Nanobody mutations against ribosome-binding factor A

The target is ribosome-binding factor A from an unclassified member of the Parcubacteria group, and the sequence may cover just one domain. Proteins of this family help the small ribosomal subunit mature.

Target sequence: MKHRIDKINELIKRELGTIIERDFDFEGAMVTVLDAQTTKDLARATVVIAVYPFRKAEGVLTLLQARGRYLKGMVNKKINIRTFPDLVFKIDRGSANAERIDKLLDETMRPSRPA

The binder is a 117-residue nanobody, numbered sequentially along its chain.

Starting sequence: DVQLVESGGGVVQPGGSLRLSCVASGYSLLSYSLGWYRQAPGKEREKVAHISVNGSTSYADSAKGRFTISRDESKNTVYLQMNSLRPEDTAAYYCRATNFVSGRDYWGQGTLVTVSS

Folding the sequences together gives this model.
Amino acid sequence: MKHRIDKINELIKRELGTIIERDFDFEGAMVTVLDAQTTKDLARATVVIAVYPFRKAEGVLTLLQARGRYLKGMVNKKINIRTFPDLVFKIDRGSANAERIDKLLDETMRPSRPA
Amino acid sequence: DVQLVESGGGVVQPGGSLRLSCVASGYSLLSYSLGWYRQAPGKEREKVAHISVNGSTSYADSAKGRFTISRDESKNTVYLQMNSLRPEDTAAYYCRATNFVSGRDYWGQGTLVTVSS
Repeated sequence: MKHRIDKINELIKRELGTIIERDFDFEGAMVTVLDAQTTKDLARATVVIAVYPFRKAEGVLTLLQARGRYLKGMVNKKINIRTFPDLVFKIDRGSANAERIDKLLDETMRPSRPA
Repeated sequence: DVQLVESGGGVVQPGGSLRLSCVASGYSLLSYSLGWYRQAPGKEREKVAHISVNGSTSYADSAKGRFTISRDESKNTVYLQMNSLRPEDTAAYYCRATNFVSGRDYWGQGTLVTVSS
């Protein structure tokens, strides 16, 4: 079971990274899949993403979660397991810390992303 | 940059139906919220229908119950099904795509809908 979960995590990380890069247009954001952690019962996989610049992270997170069923389906076309986990996306805190310093030096209220 | 091309406009009698299509090229619409707008001569452009990235829809009061927005990711297309058309629906209809991350808007060139006897 542990070795199977580790293999599933690596496949999710790899395939999800490819699909996101191929199918999503983030317009000025860089998005990287850093990690995937799947529960033992295969119900859920937590996917950690890095987003630069960090001010776009909330938008990217919301978008990826809204497209969770699409992403699940596309990844499972490659992995092809009967019980594929639901994807839950989270932002890496490391990218948040690095971006926060830059943000304090920039004008963050310019209309680059409407509310 | 995404590029949008509308089609499906034309002349119909009151009570008729039309289906507008907006095909995107350049990029997938997965990252975009989508809407249909219209502008009658001498009037301001107004929202008709909107579909968010999570699939939630909203409609102008004038369109509720008669118009349906939908999207087909496999064809990179957004649709507006217009039923029970009225003369006041006569306008140029425009597709709008808004990148969810940047907030940048893209517009099509428009397709003309005329409802008359």

The site on the target combines a largely acidic loop (F24, D25, F26, E27 and A29) with helical residues (D23, K56, G59, V60, T62, L63, A66, R67 and Y70). All structures here are modeled, and the effects on binding are estimates that no experiment has tested. Each round mutates the parent, meaning the best design so far, and is compared with it.

Round 1. F100→N replaces a CDR3 ring that lies against G59, T62 and L63 of the target. The variant is predicted to be a weaker binder than the parent and is dropped. N100 hydrogen-bonds to the target's G59 backbone, but a small amide probably covers this fairly nonpolar helix face less well.

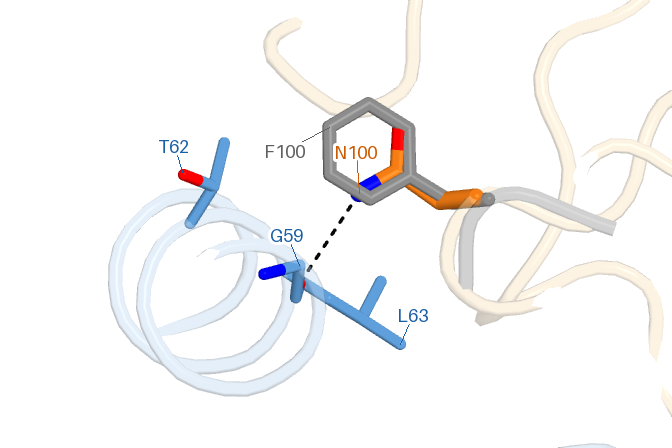
F100→N beside target G59, T62 and L63, with the old side chain gray, the new one orange and target residues blue. Only one of the repeated predictions is pictured each time, with dashes for its possible hydrogen bonds; the discussion ignores those that don't recur across predictions.

Round 2. Y32→H in CDR1 comes with N99→F in CDR3. Y32 hydrogen-bonds to target D25 and E27, while N99 bonds to the D25 backbone and rests against E27. For predicted binding, the pair is highly detrimental and is discarded. The model cannot place this variant reliably. Disturbing both partners of the acidic loop at once may be the cause.

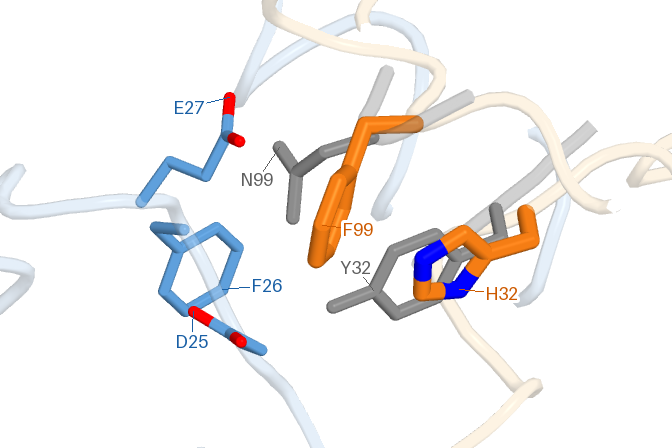
Y32→H and N99→F with target D25, F26 and E27.

Round 3. Y32→N and F100→A remove the rings that meet the target's acidic loop and its helix around L63, respectively. Under these mutations, the computed affinity hardly moves, and the parent stays. N32 only grazes target R67, A100 has no lasting contact, and binder Y27 gains a hydrogen bond to target E27. That bond may compensate in part, but the contacts do not really explain why losing both rings costs so little.

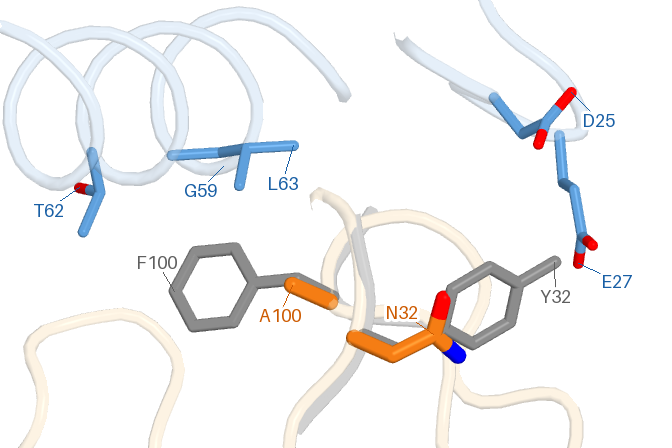
Y32→N and F100→A with target D25, E27, G59, T62 and L63.

Round 4. N54→D and G55→F alter CDR2, where N54 brushes target A66 and G55 has no regular partner. In the model, the pair appears to improve binding, and it enters the parent. D54 still only brushes A66, while F55 lies against target R67. An aromatic face suits arginine, and a nearby acid could complement its charge, so either mutation may contribute.

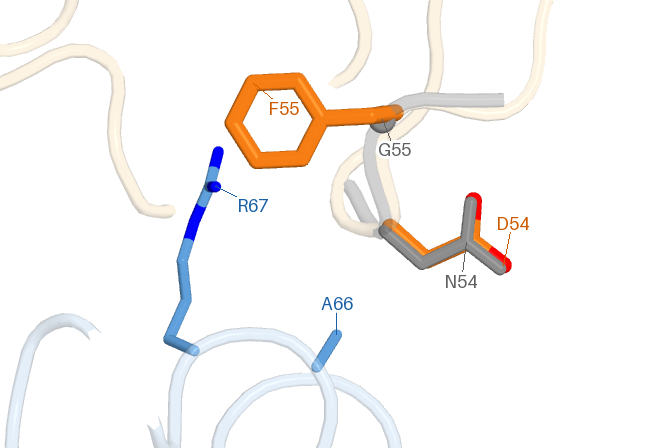
N54→D and G55→F near target A66 and R67.

Round 5. S28→N lengthens a CDR1 residue that just reaches target D23. The variant is expected to gain affinity and becomes the parent. N28 hydrogen-bonds to the D23 backbone, plausibly because the amide extends farther than the hydroxyl. Binder D1 also loses its unfavorable proximity to target E27, although F55 slips off target R67.

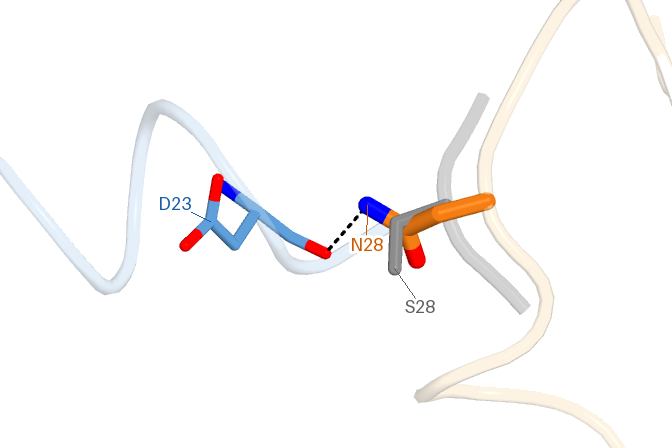
S28→N beside target D23.

Round 6. S31→A in CDR1 accompanies F100→V. S31 hydrogen-bonds to the target's D25 backbone, and F100 spans target G59, T62 and L63. The variant is modeled as a weaker binder and is set aside. Both new side chains touch only target L63. The missing hydroxyl, the reduced helix coverage or both could be responsible.

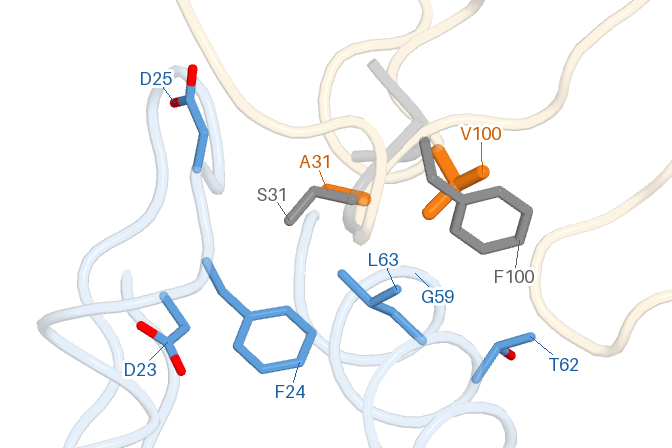
S31→A and F100→V with target D23, F24, D25, G59, T62 and L63.

Round 7. S31→T adds a methyl group to the serine that bonds to the target's D25 backbone. For binding, the mutation is predicted to be detrimental, so serine stays. T31 keeps the bond and also touches target F24 and L63. The extra contacts bring no benefit, which suggests a space too snug for a branched side chain.

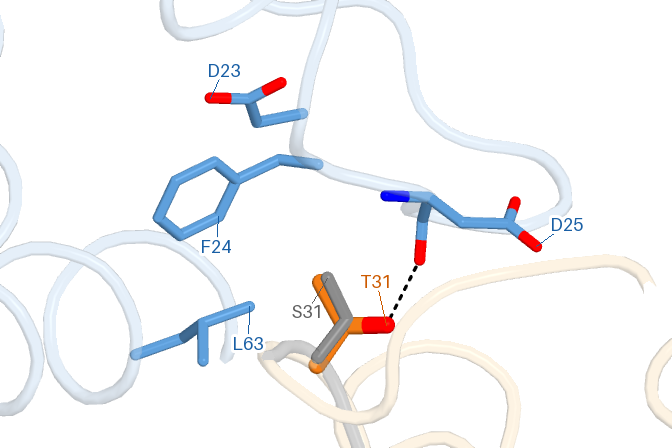
S31→T with target D23, F24, D25 and L63.

Round 8. F100→Q is paired with Y106→K in CDR3. F100 covers the target helix around L63, and Y106 lies along target E27 and hydrogen-bonds to it. The expected affinity moves downward, leaving the parent unchanged. Q100 retains only L63, and K106 finds no stable partner despite its complementary charge. Either loss could account for the decline.

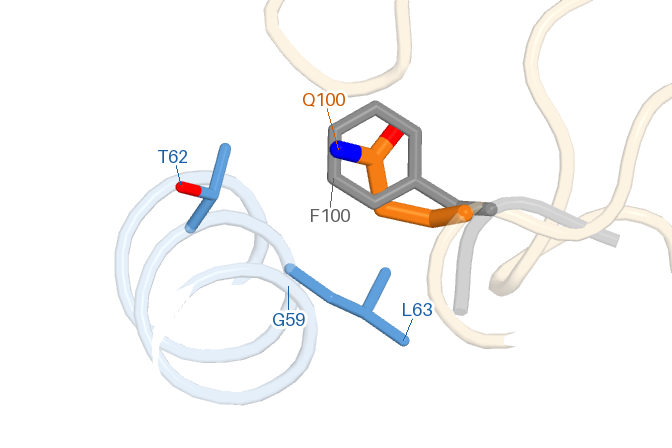
F100→Q with target G59, T62 and L63.

Round 9. F100→I and V101→W change adjacent CDR3 residues. F100 sits on the target helix, and V101 nestles among target F26, K56 and V60. The pair appears to impair modeled binding severely and is not kept. No dependable binding geometry emerges. Tryptophan may be too large for the space valine fills, though its effect is not isolated.

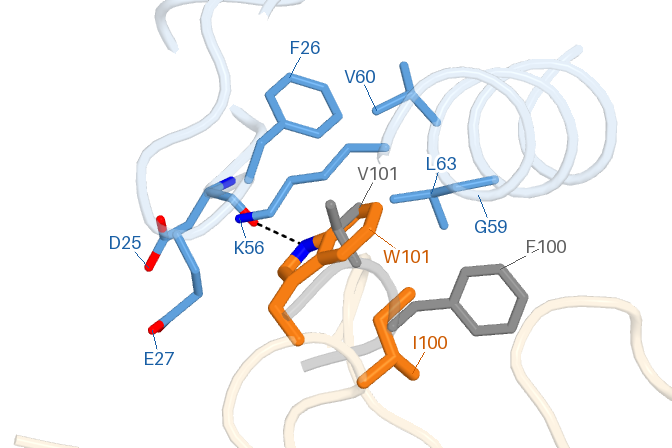
F100→I and V101→W with target D25, F26, E27, K56, G59, V60 and L63.

Round 10. Y27→H in CDR1 joins V53→Y in CDR2. In this parent, Y27 only skims target D25, while V53 contacts target L63. The variant is predicted to lose much affinity and is dropped. H27 meets target F24 and D25, and Y53 spreads over target T62, L63 and A66, with a backbone hydrogen bond to R67. However, binder L30 loses its packing against R67, and binder D1 again approaches target E27. The bulkier Y53 may shift the fit.

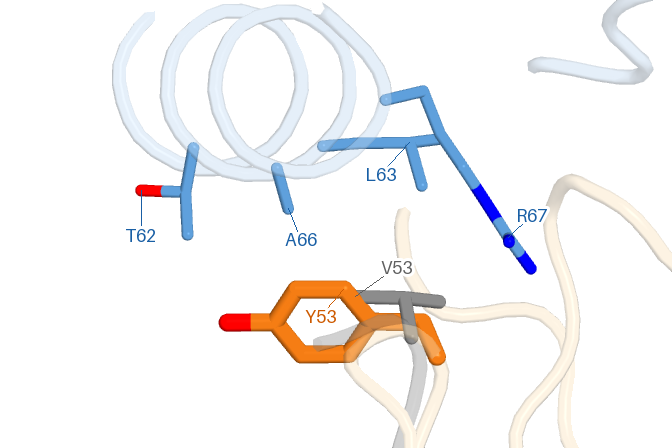
V53→Y with target T62, L63, A66 and R67.

Round 11. Y27→R and Y32→A replace the tyrosine that skims target D25 and the one that hydrogen-bonds to target D25 and E27. The result is a weaker binder by prediction, so the parent stands. R27 forms salt bridges with both acids, A32 makes no persistent contact, and binder L30 again loses its packing against target R67. Charge pairing apparently fails to offset the losses, though round 3 cautions against blaming Y32 alone.

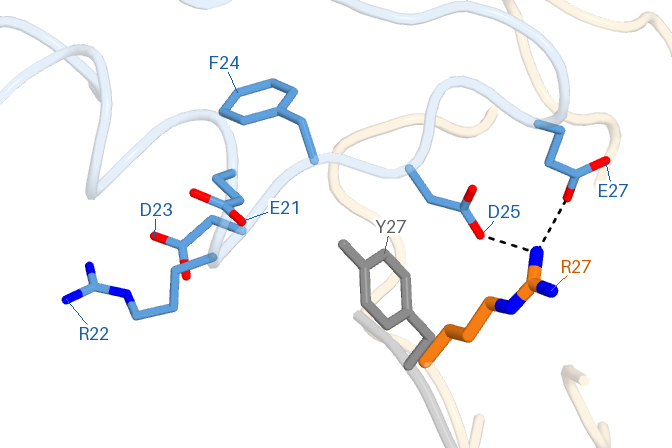
Y27→R with target E21, R22, D23, F24, D25 and E27.

Round 12. S31→R and S102→F enlarge serines that hydrogen-bond to the target, S31 to the D25 backbone and S102, in CDR3, to E27. For modeled binding, the pair is strongly detrimental and is discarded. The complex cannot be modeled with confidence. Both substitutions trade a compact hydroxyl for bulk, which probably crowds the acidic loop.

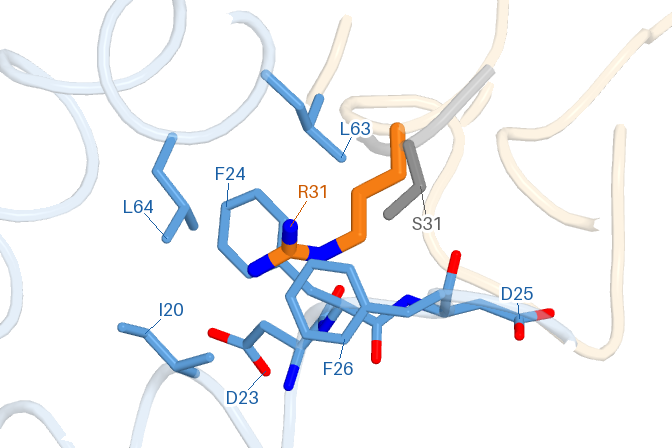
S31→R, overlaid on the parent's pose, with target I20, D23, F24, D25, F26, L63 and L64.

Round 13. F100→R puts a charged chain in place of the ring over target G59, T62 and L63. Under this mutation, the predicted affinity falls, and phenylalanine stays. R100 touches only T62. As with asparagine, a polar side chain seems a poorer match for this surface.

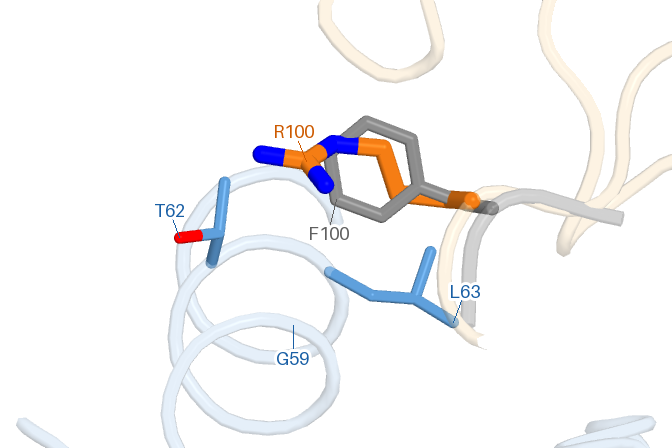
F100→R beside target G59, T62 and L63.

Round 14. L30→W and S31→K alter neighbors in CDR1. L30 lies against target F24, R67 and Y70, its backbone bonding to R67, while S31 bonds to the target's D25 backbone. The pair appears to impair computed binding greatly and is not retained. The model gives no trustworthy placement. Crowding is plausible, since every enlargement of S31 tried accompanies a predicted loss.

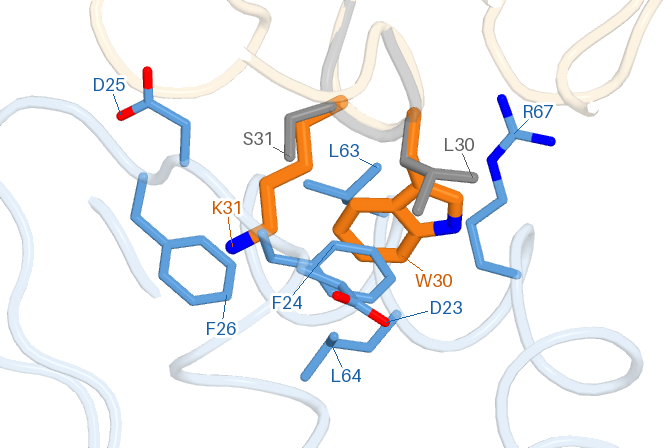
L30→W and S31→K, overlaid on the parent's pose, with target D23, F24, D25, F26, L63, L64 and R67.

Round 15. N99→S shortens the residue bonded to the target's D25 backbone, and F100→Y adds a hydroxyl to the ring over target G59, T62 and L63. The variant is expected to lose considerable affinity, so the parent remains. S99 bonds to target E27 instead, Y100 loses G59, and binder S102 and Y106 each give up an interaction with E27. These seemingly conservative changes may unsettle CDR3 as a whole.

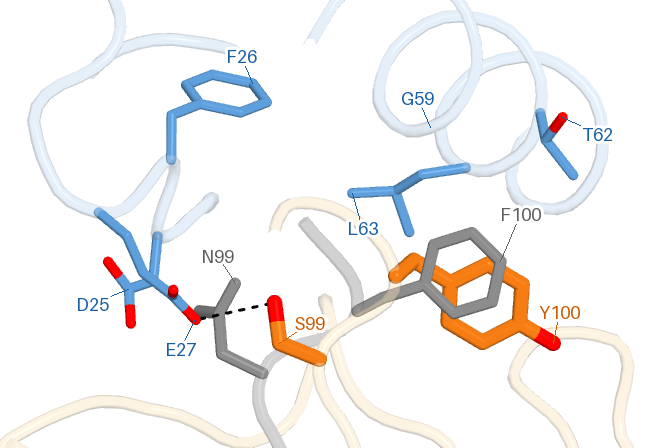
N99→S and F100→Y with target D25, F26, E27, G59, T62 and L63.

Round 16. Y27→G and S33→D change CDR1, where Y27 skims target D25 and S33 has no consistent target contact. The variant is predicted to be a stronger binder and becomes the parent. Neither new residue engages the target steadily, but binder F55 returns to target R67. An indirect effect on loop shape is possible, and neither mutation can be credited separately.

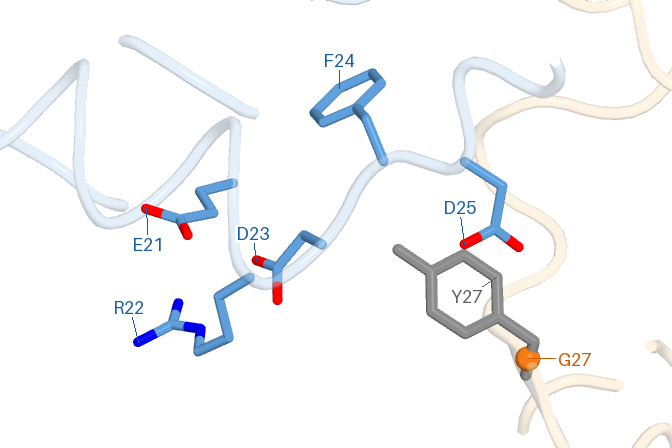
Y27→G near target E21, R22, D23, F24 and D25.

Round 17. L30→Q comes with S102→K. L30 contacts target D23, F24, R67 and Y70, and S102 hydrogen-bonds to target E27. For expected binding, the pair is markedly detrimental and is dropped. Q30 keeps much of leucine's footprint and bonds to R67, but K102 scarcely reaches E27. Binder Y106 loses its bond to E27, and F100 leaves target G59. Lysine may disrupt the CDR3 fit, though glutamine's polarity could also count.

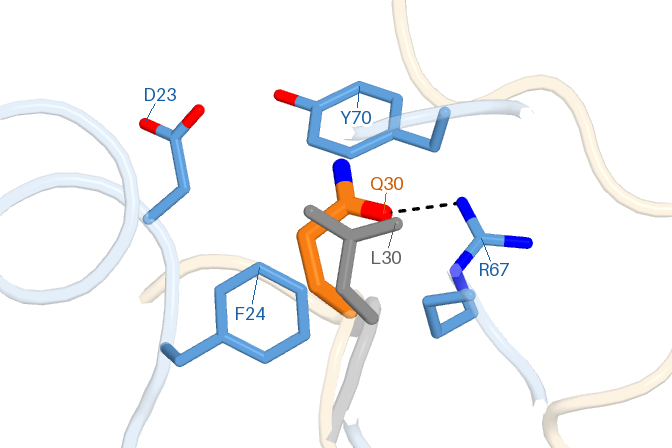
L30→Q with target D23, F24, R67 and Y70.

Round 18. L30→Y replaces the leucine among target D23, F24, R67 and Y70, while R104→G removes a CDR3 side chain that grazes target E27. The modeled affinity moves downward, and the parent is kept. Y30 adds a hydrogen bond to Y70 and keeps the backbone bond to R67, but no longer packs against it. That loss, or the removal of a positive charge near E27, may outweigh the new bond.

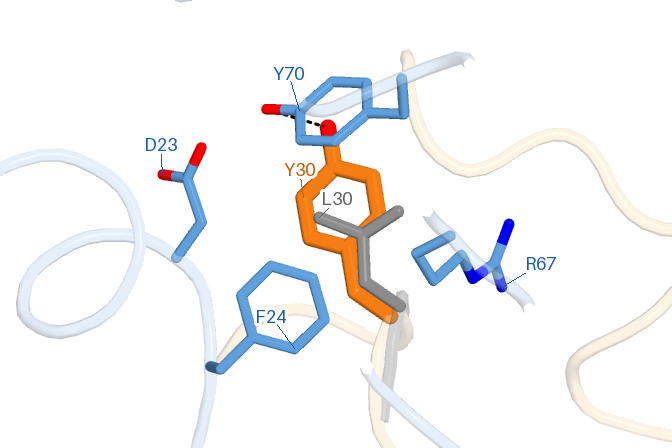
L30→Y with target D23, F24, R67 and Y70.

Round 19. F100→T and S102→K change the ring on the target helix and the serine bonded to target E27. The pair appears to impair predicted binding sharply and is not adopted. T100 and K102 make only glancing contacts, binder Y106 leaves E27, and binder F55 leaves target R67. Y106 loses its hydrogen bond in both K102 variants, which casts suspicion on the lysine without isolating it.

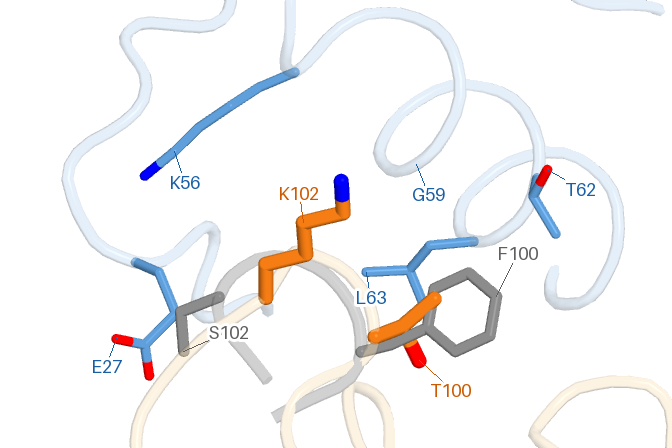
F100→T and S102→K with target E27, K56, G59, T62 and L63.

The best design overall comes from round 16 and carries Y27→G, S28→N, S33→D, N54→D and G55→F. It is predicted to bind far better than the start, with a confidently modeled interface.

Final sequence: DVQLVESGGGVVQPGGSLRLSCVASGGNLLSYDLGWYRQAPGKEREKVAHISVDFSTSYADSAKGRFTISRDESKNTVYLQMNSLRPEDTAAYYCRATNFVSGRDYWGQGTLVTVSS

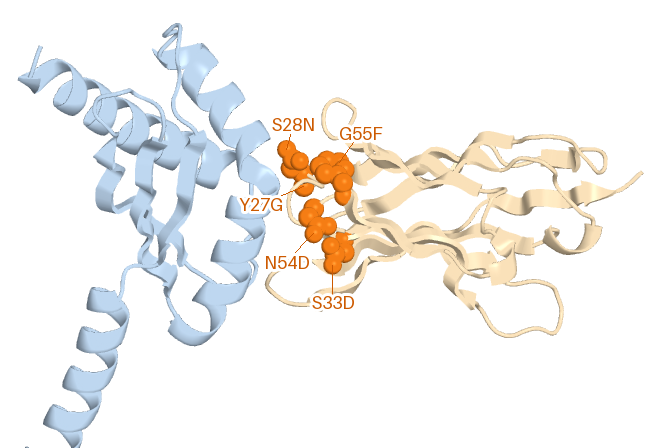
The final complex, with the target pale blue, the binder pale orange and side chains that differ from the start shown as orange spheres.

Against the target's acidic loop, the predictions favor neutral hydrogen-bonding residues. Binder S31 and N99 meet the D25 backbone, Y32 meets D25 and E27, and S102 and Y106 meet E27. Serine is preferred at 31 even over threonine, and bulk at 102 is best avoided, although it is tested only in pairs. No variant that adds lysine or arginine near these acids improves predicted binding.

On the helical surface, the predictions favor nonpolar side chains: binder L30 by target F24, R67 and Y70, V53 by L63, F100 across G59, T62 and L63, and a compact V101 by F26, K56 and V60. Target R67 also takes a salt bridge from framework E73 and contact from F55. Polar replacements for F100 fare worse when tested alone, though round 3 suggests that neither it nor Y32 is indispensable. The predicted gains come from the margins of the interface, at binder positions 27, 28, 33, 54 and 55. Only N28 is tested alone, and its bond to target D23 is not among the final model's main contacts. Overall, the models favor keeping the central fit and varying its edges.